How can an antibody grip a surface where hydrophobic side chains lie among charges of both signs? This site on a bacterial HMA domain-containing protein mixes leucines with arginines and glutamates, so a binder must cover nonpolar patches while finding partners for the charges it buries.

Target sequence: MLKSIGLEVVGGQRLTCEGCEQRVERLLKTLQGIRQVRAQARNQLIEVLYDAALVEAKAITERLGEIGYHTRVGSST

Starting antibody Fv, numbered sequentially along each chain: VH: EVQLQQSGAELVRPGASVKLSCTASGFTFRSGTMHWVKQRPEQGLEWIGRIDLYDGKTRYAPKFQDKATITADTSSNTAYLQLSSLTSEDTAVYYCTRSYPFGAWRLDYWGQGTTLTVSS VL: DIQMTQTTSSLSASLGDRVTISCRASQDIIGLVNWYQQKPDGTVKLLIYYADNLHSGVPSRFSGSGSGTDYSLTISNLEQEDIATYFCQQILDDPYTFGGGTKVEIK

Backbone model:
């Protein structure tokens, strides 16, 4: 079952460039069950499509935390 | 409310160029992505390409790489599709449609379509 | 390019029928498919995204299913307003190609 999660980057460490975006995208794709990732420095948003049978949303946020990105579940409004 | 208002029908000659417009309202324009889709009368929908409305980066389907140019003007909340070297194969209805956070991989609002007729 | 095939170009059904529209991808698309409705006046709306997620405001009689290469849109109780053409779209890889469409008519 595919689910999506939208994350806002918060805290001191921010996405600053395309290199940071690509690094986040590559990092998350190492988790089994990740289907699509889009990270955008311009709005500090990370969107992830994942297979909920293979990966939990908490694993996604924890992996981001391992490289210093604090996130919260975001609103697109 | 989100609205995508497209320009009116066009009748043009083969070999000419045309520029179709799509004016957006009801959302933060620069946060979105605008897509263009072609529908010929006897065929289904064809994805032409997209433009990131913040930085202007584009992506095209290979079939349209040398036919279409997608641009946007953030001051008027308008995206454009320019089609060059028109032939009868370009006669179609053209839609603009958006994707928006947190829905990067779905087209949630569509314009009403613009009919282009290429005729001598 | 990933090709999306809707073998049935049109179908006729009675009001109240259960209608199933099929879509096949040329490769495994791992559930990365959307469904759109185009009314006779040309109006296009998103119905289902990511295989089986119902878009906001879409009636619950619409549902999506499938896996691998084979996907379906189901209308559990056909209503007059469901007369339209239905398109699948893959979102695995650019270009995000559409199926050829399935027109649903009332017989």
């Amino acid at each position: 079952m595919l689910k999506s999660i939208g994350l806002e980057v918060v805290g001191g460490q921010r996405l600053t460039c395309e290199g940071c975006e690509q690094r986040v995208e590559r990092l998350l794709k190492t988790l089994q069950g990740i289907r699509q990732v889009r990270a955008q420095a311009r709005n500090q948003l990370i969107e992830v499509l994942y297979d909920a049978a293979l990966v939990e949303a908490k694993a996604i946020t924890e992996r981001l935390g391992e490289i210093g990105y604090h996130t919260r579940v975001g609103s697109s409004t | 409310e989100v609205q995508l208002q497209q320009s009116g029908a066009e009748l043009v000659r083969p070999g000419a160029s045309v520029k179709l417009s799509c004016t957006a309202s009801g959302f933060t324009f620069r946060s979105g992505t605008m897509h263009w889709v072609k529908q010929r009368p006897e065929q289904g929908l064809e994805w032409i390409g997209r433009i990131d409305l913040y930085d202007g980066k584009t992506r095209y389907a290979p079939k349209f790489q040398d036919k279409a140019t997608i641009t946007a003007d953030t001051s008027s909340n308008t995206a454009y599709l320019q089609l060059s070297s028109l032939t009868s194969e370009d006669t179609a209805v053209y839609y603009c449609t958006r994707s928006y956070p947190f829905g990067a991989w779905r087209l949630d609002y569509w314009g009403q379509g613009t009919t282009l007729t290429v005729s001598s | 390019d990933i090709q999306m095939t809707q073998t049935t170009s049109s179908l006729s059904a009675s009001l109240g029928d259960r209608v199933t529209i099929s879509c096949r991808a040329s490769q495994d698309i791992i559930g990365l498919v959307n469904w759109y409705q185009q009314k006779p006046d040309g109006t296009v709306k998103l119905l289902i995204y990511y295989a089986d997620n119902l878009h906001s405001g879409v009636p619950s009689r619409f549902s999506g299913s499938g896996s691998g290469t084979d996907y379906s849109l189901t209308i559990s109780n056909l209503e007059q307003e469901d007369i339209a053409t239905y398109f699948c779209q893959q979102i695995l890889d650019d270009p995000y190609t559409f199926g050829g469409g399935t027109k649903v008519e009332i017989k």

At the start, heavy-chain F102 and W105 in CDR-H3 lie against the target's strands, CDR-H2 forms salt bridges, and the light chain meets target L2, R35, Q36 and L49. All structures here are computed, and every binding outcome is a prediction from a modeled interface, not a measurement.

## Design 1

Problem: What does heavy-chain G32I with light-chain L92V do to the starting design?

Solution: Predicted affinity decreases sharply. Heavy-chain G32 originally grazes target R42, and light-chain L92 makes a backbone hydrogen bond to target Q36. The variant has no reliable pose, so the cause is unclear.

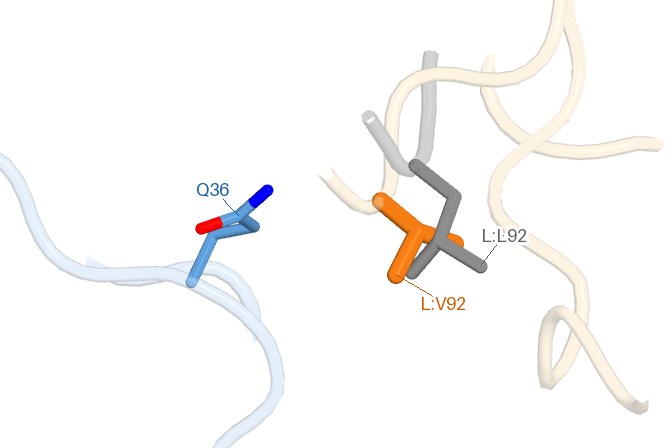
Light-chain L92V near target Q36, with the old side chain gray, the new one orange and target residues blue. Throughout, dashed lines are the polar contacts of just the one model drawn; some don't hold up in repeat predictions, and the text doesn't count them.

## Design 2

Problem: How does the starting design respond to heavy-chain Y54V/Y100K?

Solution: It is predicted to bind more tightly, and both substitutions carry forward. In CDR-H2, the tyrosine rests on target R42, whereas valine also meets N43. Position 100 makes no steady contact either way.

Nearby, heavy-chain D52 trades its salt bridge with target R42 for a hydrogen bond to Q40. Heavy-chain K57 gains a salt bridge with target E21, although heavy-chain D55 also approaches that like charge. The smaller valine may let the loop settle differently, but its effect is not isolated.

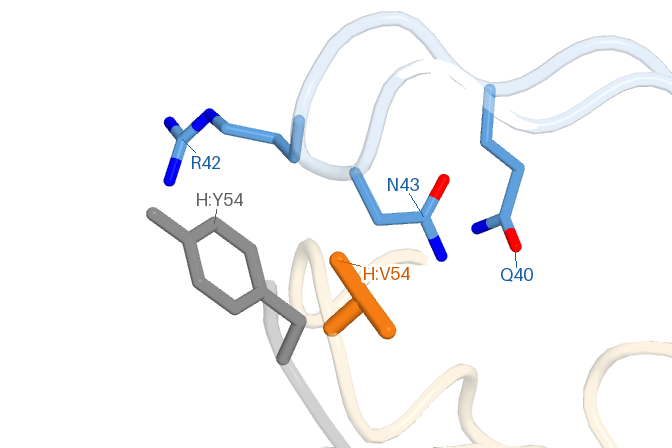
Heavy-chain Y54V beside target Q40, R42 and N43.

## Design 3

Problem: What follows from enlarging two side chains with heavy-chain V54L/F102W?

Solution: The variant ranks far below the best design so far. Leucine keeps target R42 and N43 and adds a backbone hydrogen bond to R42. Tryptophan gains target I46 and a hydrogen bond to S76, but loses G74 and S75. The new contacts may come at the cost of a snug fit.

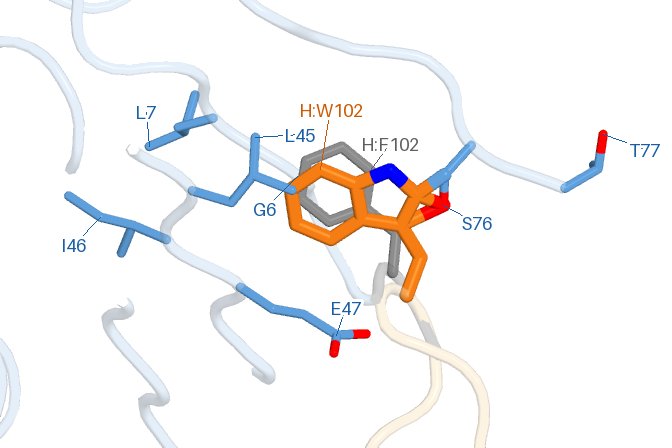
Heavy-chain F102W among target G6, L7, L45, I46, E47, S76 and T77.

## Design 4

Problem: How does heavy-chain K57Y/W105T fare?

Solution: It is a much poorer predicted binder, with no dependable pose. Tyrosine cannot replace the lysine's salt bridges to target E18 and E21, and threonine is probably too small to cover Q36, V37, R38, E47 and L49 as tryptophan does.

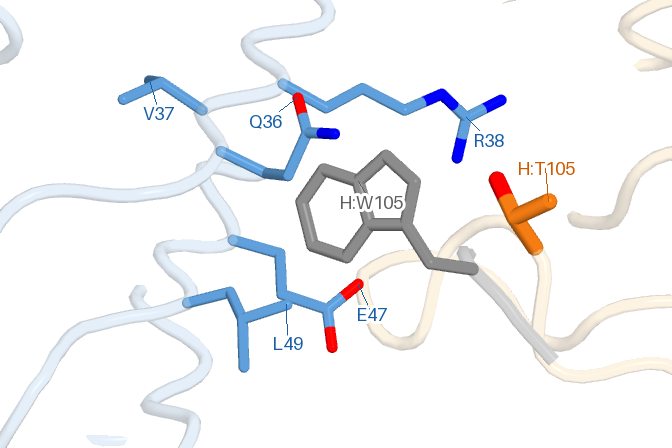
Heavy-chain W105T laid onto the earlier pose, with target Q36, V37, R38, E47 and L49.

## Design 5

Problem: What is the effect of heavy-chain D55Y/P101Y/F102L?

Solution: The predicted effect is strongly negative, and the placement becomes uncertain. Removing the aspartate should ease repulsion from target E21. However, the phenylalanine ring spanning target G6, L7, L45, E47 and G74 to S76 also goes, and tyrosine may crowd the spot where proline makes only light contact.

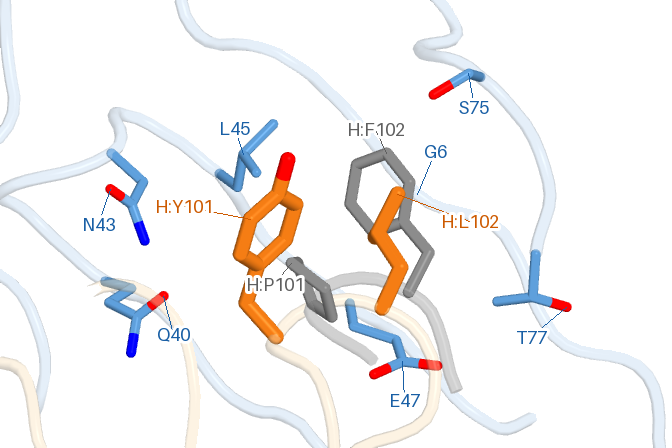
Heavy-chain P101Y/F102L near target G6, Q40, N43, L45, E47, S75 and T77.

## Design 6

Problem: Where does heavy-chain T33Y/F102N with light-chain I91L rank?

Solution: It ranks far lower, without a trustworthy pose. Beforehand, heavy-chain T33 hydrogen-bonds to target R38, and light-chain I91 has a backbone hydrogen bond to target Q36. Small, polar asparagine seems a poor substitute for the phenylalanine's broad packing, though any of the three changes may contribute.

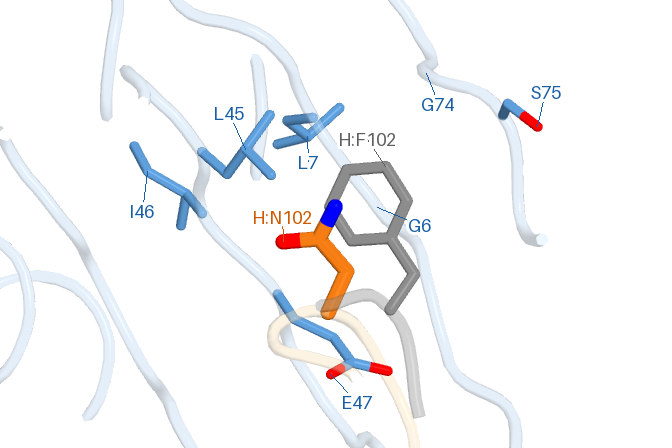
Heavy-chain F102N superimposed on the earlier pose, with target G6, L7, L45, I46, E47, G74 and S75.

## Design 7

Problem: What happens with heavy-chain K57E/G103N/A104K?

Solution: Predicted affinity falls steeply, and no clear pose emerges. K57E puts a negative charge where lysine pairs with target E18 and E21. The glycine and alanine both make backbone hydrogen bonds to target E47, a close approach that larger residues may obstruct.

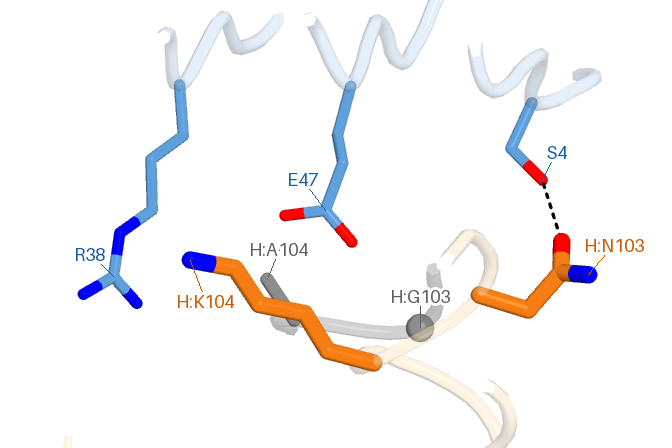
Heavy-chain G103N/A104K beside target S4, R38 and E47.

## Design 8

Problem: What does moving a CDR-H3 proline, through heavy-chain P101Y/G103P, do?

Solution: The variant is predicted to bind far more weakly and cannot be placed reliably. The original proline only brushes target R38, L45 and E47. The new one restricts the backbone and lacks an amide hydrogen, so it probably disrupts the glycine's bond to E47.

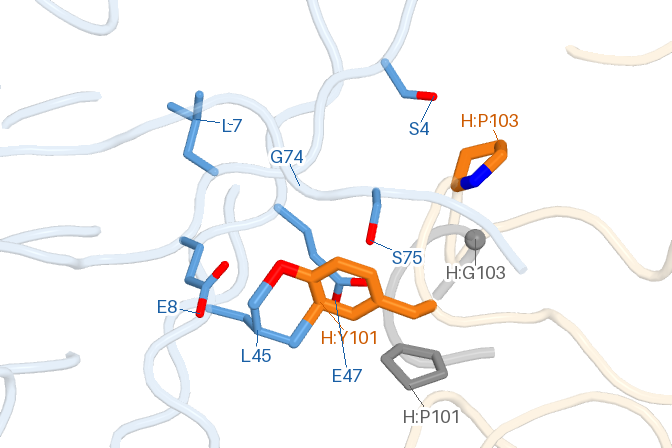
Heavy-chain P101Y/G103P with target residues including S4, L7, L45 and E47.

## Design 9

Problem: How does heavy-chain P101I with light-chain D52S compare?

Solution: It ranks higher and becomes the best design so far. Isoleucine turns a glancing contact with target L45 into packing, a natural match between aliphatic side chains. The light-chain serine just reaches target M1, whereas the aspartate has no steady partner. Heavy-chain V54 also gains target Q40, while heavy-chain F102 loses target L7. The L45 contact is a plausible cause, but the substitutions are not tested separately.

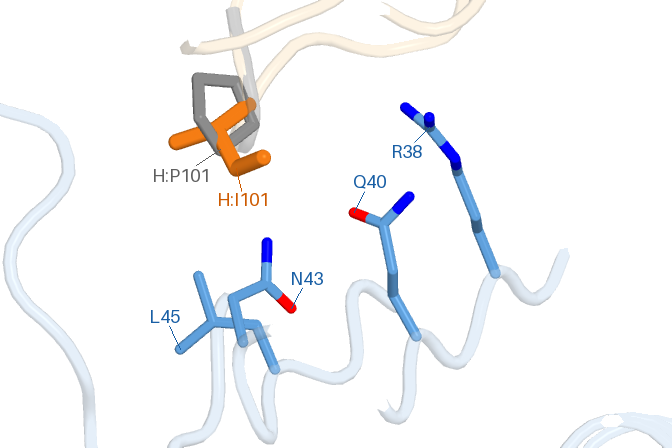
Heavy-chain P101I near target R38, Q40, N43 and L45.

## Design 10

Problem: What comes of pairing heavy-chain T33N with light-chain Y96R?

Solution: The predicted effect is large and negative, leaving no convincing pose. At this stage the threonine has no steady target contact and the tyrosine only skims target Q36, so the contacts do not explain the result.

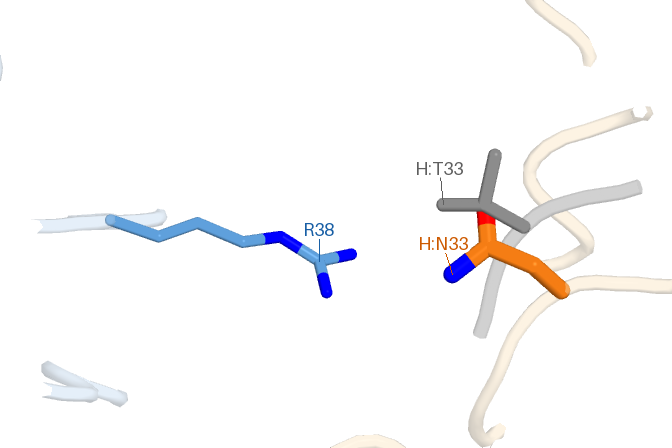
Heavy-chain T33N beside target R38.

## Design 11

Problem: How does light-chain I30V/L32P, in CDR-L1, affect predicted binding?

Solution: Predicted affinity decreases greatly, and the pose is unresolved. The isoleucine rests against target R35, and the leucine against R35, Q36 and L49. Shorter side chains may give up that packing, and proline may also distort the loop.

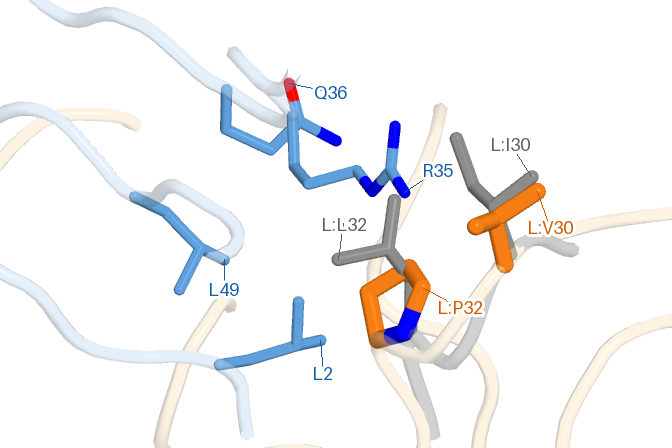
Light-chain I30V/L32P overlaid on the earlier pose, with target L2, R35, Q36 and L49.

## Design 12

Problem: What should we expect from heavy-chain K100H/A104R?

Solution: This is a far poorer predicted binder, with no settled pose. The lysine hardly reaches target S76, but the alanine sits against R38 and bonds through its backbone to E47. Arginine there, like the earlier lysine, probably brings unwelcome bulk and positive charge toward R38.

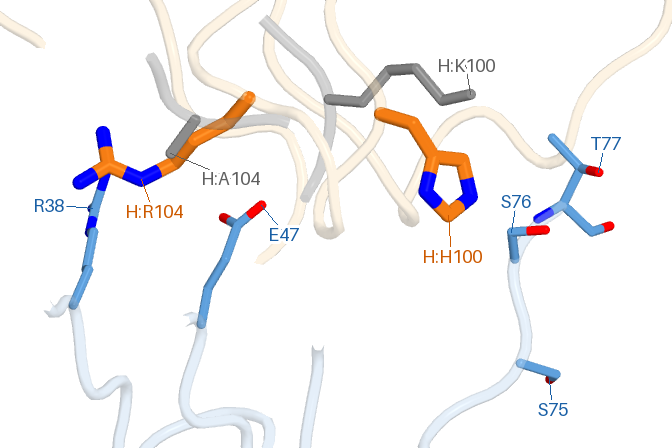
Heavy-chain K100H/A104R near target R38, E47, S75, S76 and T77.

## Design 13

Problem: Where does light-chain I30R/L92S/Y96W rank?

Solution: It ranks higher, and all three substitutions are kept. Arginine preserves the packing against target R35 and adds a backbone hydrogen bond to it, despite their like charges. Serine retains the backbone bond to target Q36, while tryptophan loses the tyrosine's faint contact there. The added bond may outweigh the repulsion, though no single substitution can take the credit.

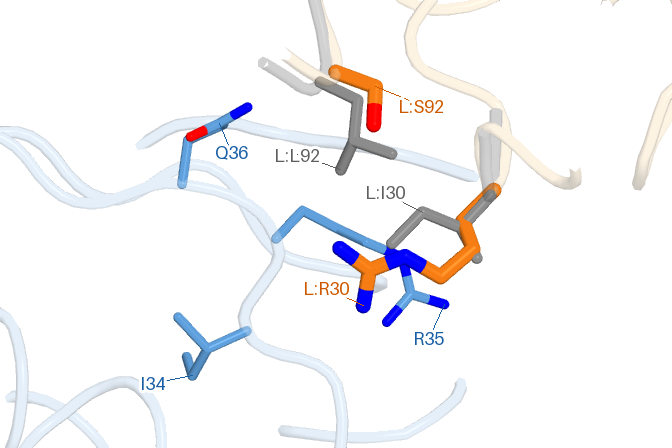
Light-chain I30R/L92S beside target I34, R35 and Q36.

## Design 14

Problem: What is the result of heavy-chain D52N/A104I?

Solution: The design is predicted to bind more weakly. Asparagine keeps the hydrogen bond to target Q40 but, being neutral, loses the salt bridge to R38. Isoleucine preserves the alanine's contacts, and heavy-chain W105 gains target V48. The lost charge pair is the likeliest cost, although added bulk may matter too.

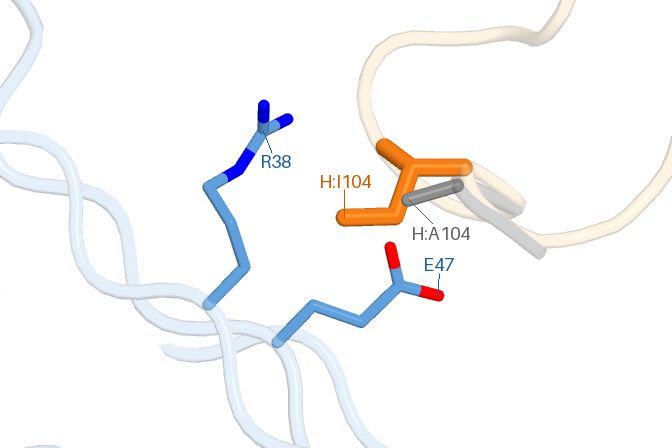
Heavy-chain A104I with target R38 and E47.

## Design 15

Problem: How does heavy-chain G103N/R106Q fare?

Solution: It ranks much lower. Asparagine loses the glycine's backbone bond to target E47 and only grazes S4 and E47, while glutamine drops a faint contact with S4. Heavy-chain F102 swaps packing on target E47 for a backbone bond, and heavy-chain W105 gains target V48. However, heavy-chain A104 loses its packing on target R38, and heavy-chain V54 its backbone bond to target R42. These shifts suggest that glycine helps seat the whole loop.

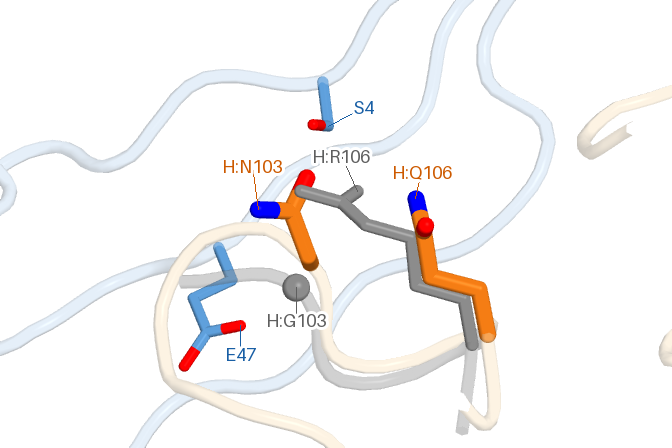
Heavy-chain G103N/R106Q near target S4 and E47.

## Design 16

Problem: What does heavy-chain V54G/I101P with light-chain R30G do?

Solution: Predicted affinity decreases. Firm contacts at all three positions, with target R42, N43, L45 and R35, give way to glancing ones, and heavy-chain K57 loses its salt bridge to target E21. Target R42 gains a salt bridge from heavy-chain D52 and packing from heavy-chain D55, and light-chain L32 reaches target L2, but these apparently do not compensate.

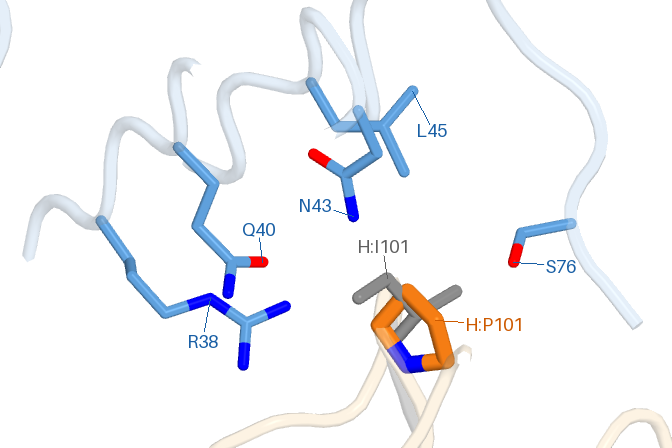
Heavy-chain I101P among target R38, Q40, N43, L45 and S76.

## What this target wants

Design 13 is the overall best and ranks far above the start. It carries heavy-chain Y54V/Y100K/P101I and light-chain I30R/D52S/L92S/Y96W, and its interface is modeled with confidence.

Final sequence: VH: EVQLQQSGAELVRPGASVKLSCTASGFTFRSGTMHWVKQRPEQGLEWIGRIDLVDGKTRYAPKFQDKATITADTSSNTAYLQLSSLTSEDTAVYYCTRSKIFGAWRLDYWGQGTTLTVSS VL: DIQMTQTTSSLSASLGDRVTISCRASQDIRGLVNWYQQKPDGTVKLLIYYASNLHSGVPSRFSGSGSGTDYSLTISNLEQEDIATYFCQQISDDPWTFGGGTKVEIK

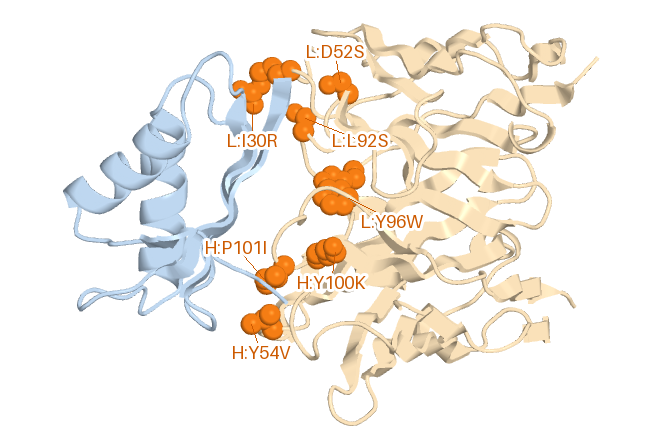
The final complex, with the target pale blue, the binder pale orange and side chains that differ from the start as orange spheres.

The predictions favor a heavy-chain CDR-H3 with two aromatic residues flanking two small ones. F102 covers target G6, L45, E47 and G74 to S76, while W105 covers Q36 to R38, E47 and L49. Between them, heavy-chain G103 and A104 offer their backbone to target E47, and aliphatic I101 alongside meets target L45.

Around this core, they favor complementary charges: acidic heavy-chain D52 for target R38, and basic heavy-chain K57 for target E18 and E21. Compact heavy-chain V54 suits target R42 and N43. On the light chain, R30, L32 and Y50 supply long or hydrophobic side chains over target R35, L49 and L2. Light-chain N53 hydrogen-bonds to the backbone of target L2, and light-chain I91 and S92 make backbone bonds to target Q36.

Because the substitutions come in groups, each lesson is an inference. Still, the predictions argue against replacing either of the two CDR-H3 aromatics, enlarging the residues between them, removing the paired CDR-H2 charges, or placing proline at heavy-chain 103 or light-chain 32.